Designing an antibody against a Borreliella burgdorferi coiled-coil protein

How can an antibody grip a surface where greasy side chains lie among charged ones? It must cover the hydrophobic groups without stranding charges away from water. That is the problem posed by this site on a coiled-coil domain-containing protein from Borreliella burgdorferi. All structures and binding outcomes here are computed, not measured.

The target sequence is: MEIEKNQSEIEKNQSEIEKNQSEIEKNQSEIEKNQSEIVKKQSEIVKKQTKLKRKQLKIELEKKQLELKKIIEKQLHQLEIEFTRVCLLYEAVHYLNLKLNNYSQKKLLKFYNEILEKNNQNSCDLQTMKKYLDILEKTKTIVKLSFKNKPTYMIYYKINYPFKGFSSTLQDYYLLISDKLKQQLEQNDPTTI

The starting antibody variable domains are: VH: QVQLQQSAAELARPGASVKMSCKASGYRFRFIPIHWVKQRPGQGLEWIGYINAGNGYTEYNQNFKDKTTLTADKSSSTAYMQLNSLTSEDSAVYYCARIFFNGRKAYWGQGTLVTVSA VL: DIVLTQSPASLAVSLGQRATISCRASESLEFLGLIYLNWFQQTPGQPPKLLIYGASNLASGVPARFSGSGSGTDFSLNIHPMEEDDTAMYFCQQLKNDRITFGGGTKLEIK

Predicted complex (target, then binder):
């Protein structure tokens, strides 16, 4: 009787332990399932966030490229205006040379401004004209001459080629700058590959 | 993109005159000249001259000075070439071109065929 | 005006081999550190296409198998390796003093 009672109690305790073990395994399996689902959802959220971040960076890049495009187009327009004004200075030098064997820079400026006015261009100051003369000298379109027997302000700009209404070296100078700007525009255009 | 669009082919009789056009699109600098070039069938290229559309300045090959007249309309960016007193020797393709020394590109029109026949 | 003498008038080259075309000017094409010589390619019924400017510089979009060399009065165009698409007429062209002259042309064919 005592032995049978103890055996029955052991079997009851064993059955309860197995029940508790089974419930723990079930709960642990459910926790693992929920953790797996959370990790899966976190991965999906990270993918969506990465996609949105890439999309936002693409939009920001396109906005910066559009602004750069506007700047480059403005620079190209300004370059065309400058080229026109430098070509008109070249013409001014040519035609003044037909009238005078030497002159001052102030005399050239006055004549240049008359030509600019006839061509619907704004007037030019001495500093800007000197910049344009430097470009004409750099491109070897003209050469500045000074005279020993004349006041130091008396100069002459010799034209290196017979006048043709343009200068190939001047044209090349501005075309190279223009092509460099256009290459920047093409490299930064989001619609071009 | 710079393009030079030339006028259509011409059929003419000896002694007549023809005038062809070359319209520039994408033109950035109005003081850059437009050159004209002749090519007879199976022959080489022969420079006719140029016009600066911005100021009307022209230069001619001596051989074409009495044959050709170059004009331009800067408002439409169009250059014109007139051939006078046509003979069979004037039967050729005529190109307009913008040739830049250091521009990495040259731009040619598609050509205008002139045929002179009795 | 400056005369450009091109040679040979006709050239046949096997695929993959080197083609060499010469151009000689009646006076130097150098001025102020620049060389005023260009090379053009022309296929039948098409306008000329710029290959080389300033004697040795590749034009935009021209394959590296094209090369130019020379100075003063003597210039050459090289094509290596020769490809089928290179069958065309080739012209040298000068623009020194902004007066243009052309070489007589070279017909290049696959042998």
């Amino acid at each position: 009787m005592e032995i049978e009672k103890n055996q029955s109690e052991i079997e009851k305790n064993q059955s309860e332990i197995e029940k508790n073990q089974s419930e723990i395994e079930k709960n642990q399996s459910e926790i693992e399932k929920n953790q797996s689902e959370i990790v899966k959802k976190q991965s999906e959220i990270v993918k969506k966030q990465t996609k949105l971040k890439r999309k936002q960076l693409k939009i920001e890049l396109e906005k910066k490229q559009l602004e750069l495009k506007k700047i480059i187009e403005k620079q190209l327009h300004q370059l065309e205006i400058e080229f026109t004004r430098v070509c008109l200075l070249y013409e001014a030098v040519h035609y003044l040379n037909l009238k005078l064997n030497n002159y001052s820079q102030k005399k050239l400026l006055k004549f240049y401004n008359e030509i600019l006015e006839k061509n619907n261009q704004n007037s030019c100051d001495l500093q800007t004209m000197k910049k344009y003369l430097d470009i004409l000298e750099k491109t070897k379109t003209i050469v500045k001459l000074s005279f020993k027997n004349k006041p130091t302000y008396m100069i002459y700009y010799k034209i290196n080629y017979p006048f043709k209404g343009f200068s190939s070296t001047l044209q090349d100078y501005y075309l190279l700058i223009s092509d460099k700007l256009k290459q920047q525009l093409e490299q930064n255009d989001p619609t071009t590959i | 993109q710079v393009q030079l669009q030339q006028s259509a082919a011409e059929l003419a009789r000896p002694g007549a005159s023809v005038k062809m056009s070359c319209k520039a699109s994408g033109y950035r600098f109005r003081f850059i000249p437009i050159h004209w070039v002749k090519q007879r069938p199976g022959q080489g290229l022969e420079w006719i001259g140029y016009i600066n559309a911005g100021n009307g300045y022209t230069e001619y090959n001596q051989n074409f000075k009495d044959k050709t007249t170059l004009t331009a309309d800067k408002s439409s960016s169009t250059a014109y070439m007139q051939l006078n007193s046509l003979t069979s020797e004037d039967s050729a393709v005529y190109y307009c071109a913008r040739i830049f020394f250091n521009g990495r590109k040259a731009y040619w029109g598609q050509g205008t065929l002139v045929t002179v026949s009795a | 005006d400056i005369v450009l003498t091109q040679s040979p008038a006709s050239l046949a080259v096997s695929l993959g081999q080197r083609a060499t075309i010469s151009c000689r000017a009646s006076e130097s094409l150098e001025f102020l550190g620049l060389i005023y010589l260009n090379w053009f390619q022309q296929t039948p019924g098409q306008p000329p296409k710029l290959l080389i400017y300033g004697a040795s510089n590749l034009a935009s979009g021209v394959p590296a198998r094209f090369s130019g060399s020379g100075s003063g009065t003597d210039f050459s165009l090289n094509i290596h390796p020769m490809e089928e698409d290179d069958t065309a007429m080739y012209f040298c062209q000068q623009l020194k003093n902004d007066r243009i002259t052309f070489g007589g042309g070279t017909k290049l064919e696959i042998k």

Numbering is sequential along each chain. Antibody residues are marked heavy-chain or light-chain, and all others belong to the target. The starting design has no reliably predicted binding mode.

Does changing heavy-chain Tyr57 to Arg and light-chain Leu32 to Glu weaken binding? No, the prediction is a stronger binder, and both changes are kept. A defined complex appears, in which the arginine forms a salt bridge with Glu91, hydrogen-bonds to Tyr95 and rests against Phe163, while the glutamate pairs with Lys140. Matching charges may help anchor the antibody, though neither change is tested alone.

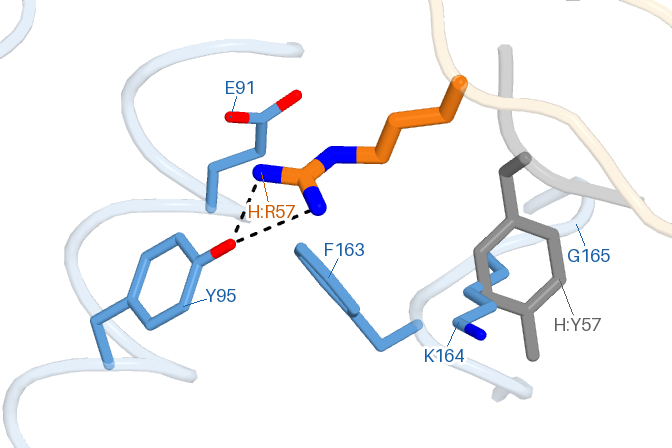
Heavy-chain Tyr57 to Arg near Glu91, Tyr95 and Phe163, with the old side chain gray, the new one orange and target residues blue. Throughout, dashed lines are the polar contacts of just the one model drawn; some don't hold up in repeat predictions, and the text doesn't count them.

Is heavy-chain Tyr50 to Arg, with light-chain Phe31 to Tyr and Tyr36 to Leu, an upgrade over the best design so far? No, it is a large predicted downgrade, with no dependable binding mode. The changes remove groups that hydrogen-bond to the Lys164 backbone (heavy-chain Tyr50) and to Tyr161 and Ser168 (light-chain Tyr36), and alter the ring lying against Asn160 and Tyr161. Any of them could be responsible.

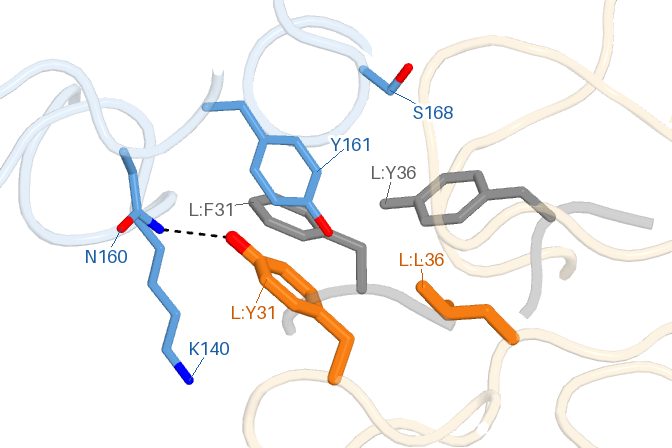
Light-chain Phe31 to Tyr and Tyr36 to Leu, with Lys140, Asn160, Tyr161 and Ser168.

Would you expect heavy-chain Arg28 to Thr and Arg57 to Tyr to destabilise the complex? No, predicted stability stays about the same, and neither is adopted. Salt bridges to Glu73, Glu80 and Glu91 disappear, but the antibody shifts, placing the tyrosine against Lys164 and gaining hydrogen bonds to Asn119, Gly165 and Ser168. These gains may offset the losses.

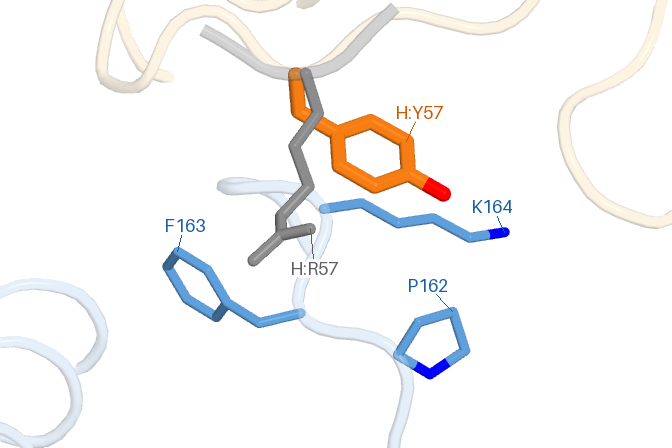
Heavy-chain Arg57 to Tyr near Pro162, Phe163 and Lys164, with the old binder laid onto the new pose.

Evaluate heavy-chain Arg57 to Tyr with light-chain Tyr36 to Arg: better, worse or equivalent? A better binder is predicted, and both are kept. The restored tyrosine trades the Glu91 salt bridge for packing against Lys164 and Gly165, while the new arginine loses the contacts with Tyr161 and Ser168. As the antibody shifts, heavy-chain Asn52 and Asn55 hydrogen-bond to the Gly165 backbone and heavy-chain Tyr50 meets Phe166. A closer fit to this target loop may explain the gain.

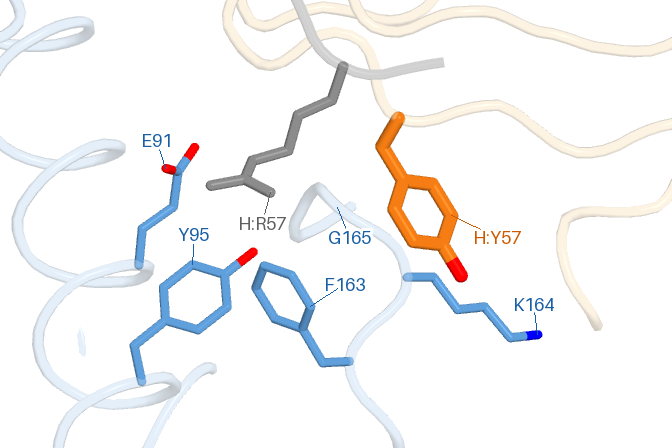
Heavy-chain Arg57 to Tyr, with Glu91, Tyr95 and Phe163 to Gly165.

Does heavy-chain Ala53 to Leu make a weaker binder? No, a predicted stronger one, and the leucine stays. Neither residue steadily touches the target, although heavy-chain Arg28 gains contacts with Glu73, Leu76 and Glu80. Any benefit is presumably indirect, perhaps through the shape of the antibody loop.

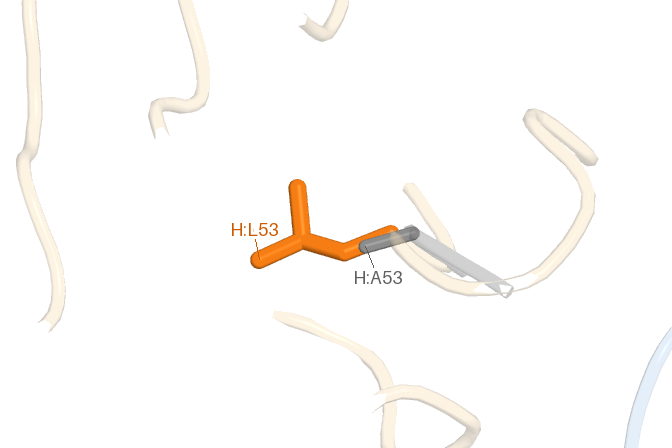
Heavy-chain Ala53 to Leu, with no target residue close enough to draw.

Is the combination of heavy-chain Phe31 to Ile, Tyr50 to His and Gly103 to Glu an upgrade? No, predicted binding is far worse, and no reliable complex emerges. The phenylalanine covers Phe83, Thr84, Cys87 and Leu88, and the tyrosine engages Lys164 and Phe166, so smaller replacements may leave gaps. The glutamate adds charge where glycine has no lasting contact. Their separate effects are unknown.

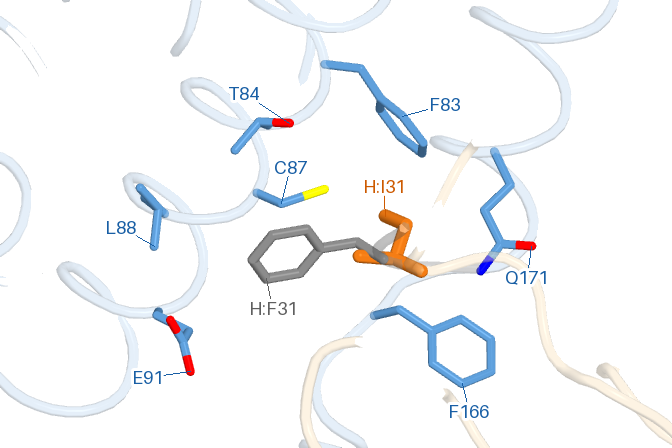
Heavy-chain Phe31 to Ile, with surrounding residues including Phe83, Thr84, Cys87 and Leu88.

Would you expect heavy-chain Tyr50 to Leu and Arg104 to Ile to destabilise the complex? Yes, the model suggests so. Leucine still touches Phe166 but cannot hydrogen-bond to the Lys164 backbone, and heavy-chain Tyr57 loses its hold on Phe163. Isoleucine sits against Asp179, which the arginine only grazes. Losing a hydrogen bond and putting a greasy group beside an acid could both cost something.

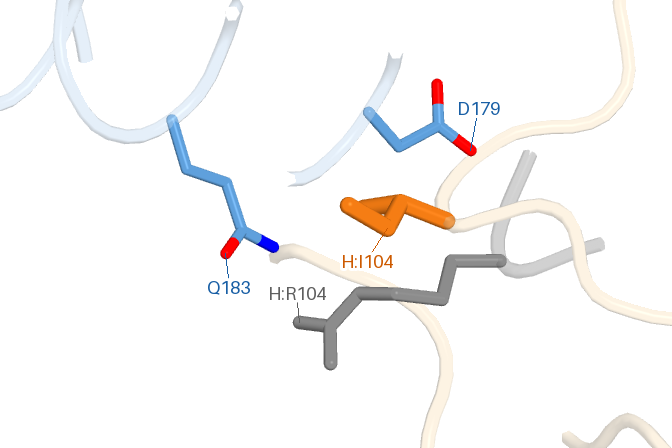
Heavy-chain Arg104 to Ile, with Asp179 and Gln183.

How does heavy-chain Arg28 to Thr, with Gly103 to Ser and Lys105 to Glu, compare: better, worse or equivalent? Better, by prediction, and all three are carried forward. Threonine gives up the salt bridges to Glu73 and Glu80, serine adds a hydrogen bond to Asp179, and heavy-chain position 105 makes no steady contact either way. Elsewhere, heavy-chain Arg104 pairs with Glu186, heavy-chain Phe100 meets Gln171 and light-chain Arg36 hydrogen-bonds to Ser168. The third heavy-chain loop seems better seated, but no single change can take the credit.

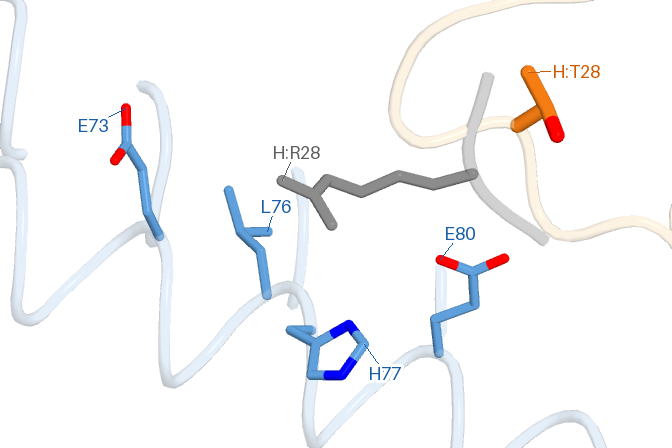
Heavy-chain Arg28 to Thr, with Glu73, Leu76, His77 and Glu80.

Do heavy-chain Asn102 to Gln and light-chain Phe31 to Tyr weaken binding? Yes, predicted binding is weaker. The longer glutamine touches Asp172 but loses asparagine's hydrogen bond to it, and heavy-chain Phe101 loses its packing against Ser168 and Asp172. The tyrosine's new hydrogen bond to Tyr161 apparently does not compensate.

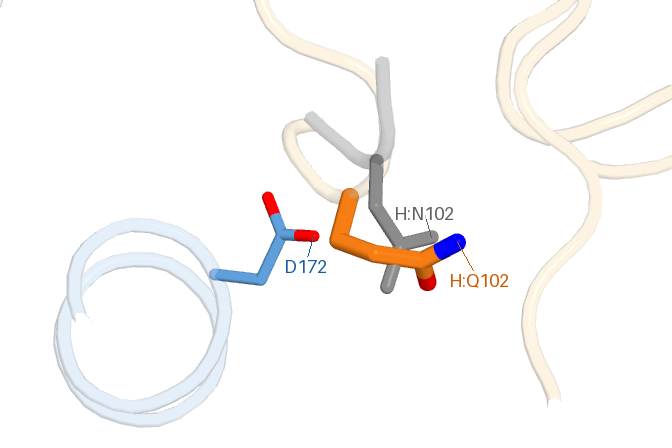
Heavy-chain Asn102 to Gln beside Asp172.

Is light-chain Phe31 to Tyr alone an upgrade? No, it is a predicted downgrade. The ring's steady contact with Tyr161 is lost, as is the packing of light-chain Glu32 against that residue. The added hydroxyl may be awkward to accommodate here.

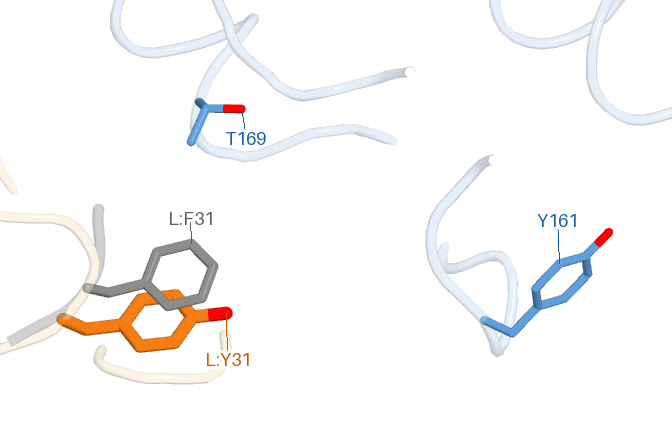
Light-chain Phe31 to Tyr, with Tyr161 and Thr169.

Would you expect heavy-chain Asn102 to Gln, with light-chain Phe31 to Tyr and Ala59 to Gly, to destabilise the complex? Yes, it is modelled as less stable. Glutamine reaches Leu176 but again lacks the Asp172 hydrogen bond, and tyrosine leaves Tyr161 and only brushes Thr169. Light-chain position 59 makes no lasting contact before or after.

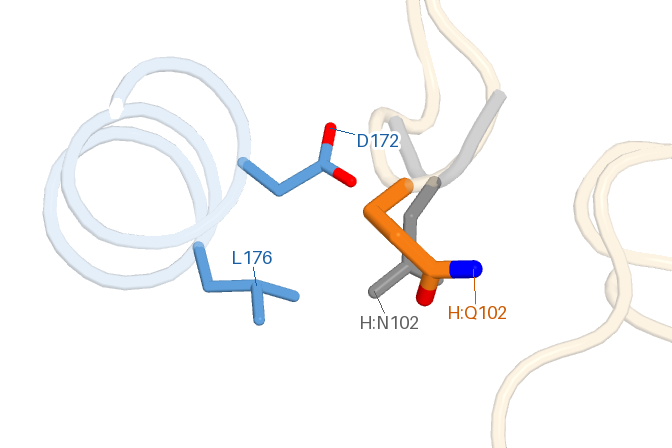
Heavy-chain Asn102 to Gln, with Asp172 and Leu176.

Evaluate heavy-chain Asn102 to Leu, with light-chain Phe31 to Tyr and Asp98 to Glu: better, worse or equivalent? A worse binder is predicted. Leucine touches Asp172 but cannot hydrogen-bond to it, and light-chain Arg36 loses its bond to Ser168. The tyrosine still lies against Tyr161, and the glutamate preserves the contacts with Phe166 and Ser168. The missing hydrogen bonds may matter, although the tyrosine is already unfavorable by itself.

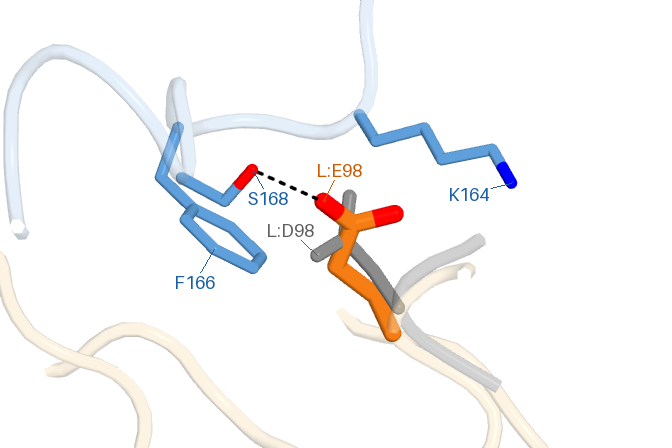
Light-chain Asp98 to Glu, with Lys164, Phe166 and Ser168.

Do heavy-chain Ile32 to Arg and Tyr107 to Gln make a weaker binder? Yes, far weaker in the prediction. Isoleucine nestles among Phe83, Gln171 and Leu175, whereas arginine keeps only Phe83 and pairs with Glu80. Heavy-chain Phe29 loses Leu79 and Phe83, and the glutamine gives up a faint contact with Lys182. Several new salt bridges seem unable to replace the lost hydrophobic packing.

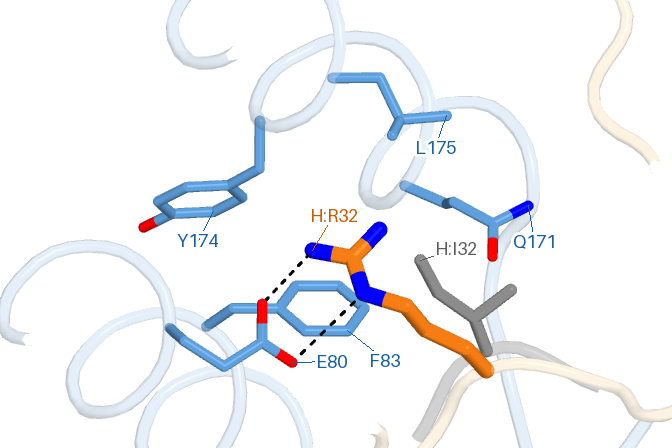
Heavy-chain Ile32 to Arg, with Glu80, Phe83, Gln171, Tyr174 and Leu175.

Is heavy-chain Pro33 to Trp and Tyr57 to Asp, with light-chain Asp98 to Tyr, an upgrade? No, it is a steep predicted downgrade, leaving no trustworthy complex. All three original residues touch the stretch from Phe163 to Ser168. Bulky rings may crowd Phe166, while aspartate offers little to pack against Phe163, but these effects cannot be separated.

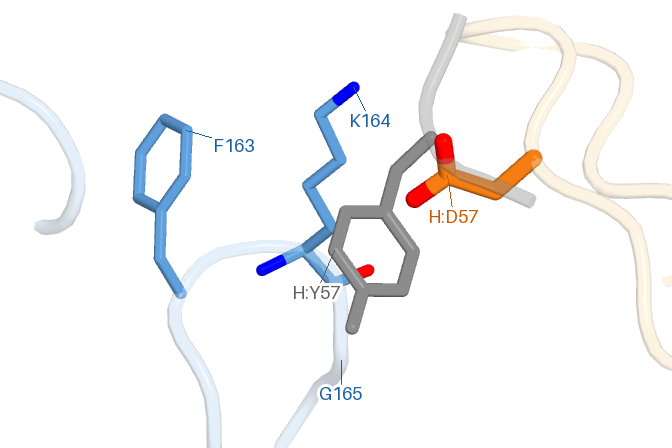
Heavy-chain Tyr57 to Asp, with Phe163, Lys164 and Gly165.

The best design overall is the eighth mutant, with a confidently modelled interface and far better predicted binding than the start. It carries heavy-chain Arg28 to Thr, Ala53 to Leu, Gly103 to Ser and Lys105 to Glu, plus light-chain Leu32 to Glu and Tyr36 to Arg.

Its sequences are: VH: QVQLQQSAAELARPGASVKMSCKASGYTFRFIPIHWVKQRPGQGLEWIGYINLGNGYTEYNQNFKDKTTLTADKSSSTAYMQLNSLTSEDSAVYYCARIFFNSREAYWGQGTLVTVSA VL: DIVLTQSPASLAVSLGQRATISCRASESLEFEGLIRLNWFQQTPGQPPKLLIYGASNLASGVPARFSGSGSGTDFSLNIHPMEEDDTAMYFCQQLKNDRITFGGGTKLEIK

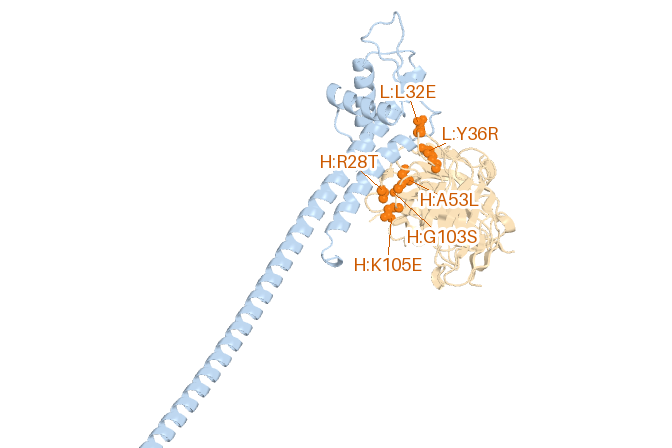
The final complex, with the target pale blue, the binder pale orange and side chains that differ from the start as orange spheres.

What does this target want? The predictions favor hydrophobic side chains at heavy-chain Phe29, Phe31, Ile32 and Phe100, covering the helical surface around Phe83 and Leu175. Along the loop from Phe163 to Phe166, they favor heavy-chain Tyr50 and Tyr57 for packing, compact heavy-chain Pro33, and backbone hydrogen bonds from heavy-chain Tyr50, Asn52 and Asn55. Short polar heavy-chain Asn102 and Ser103 suit Asp172 and Asp179, while heavy-chain Arg104 and light-chain Glu32 complement Glu186 and Lys140. Light-chain Phe31 lies against Tyr161, and light-chain Arg36 and Asp98 hydrogen-bond to Ser168.

The clearest thing the predictions disfavor is tyrosine at light-chain position 31. On weaker evidence, from combined changes, they also discourage replacing heavy-chain Tyr50 or Asn102, crowding Phe166, and trading hydrophobic packing for salt bridges.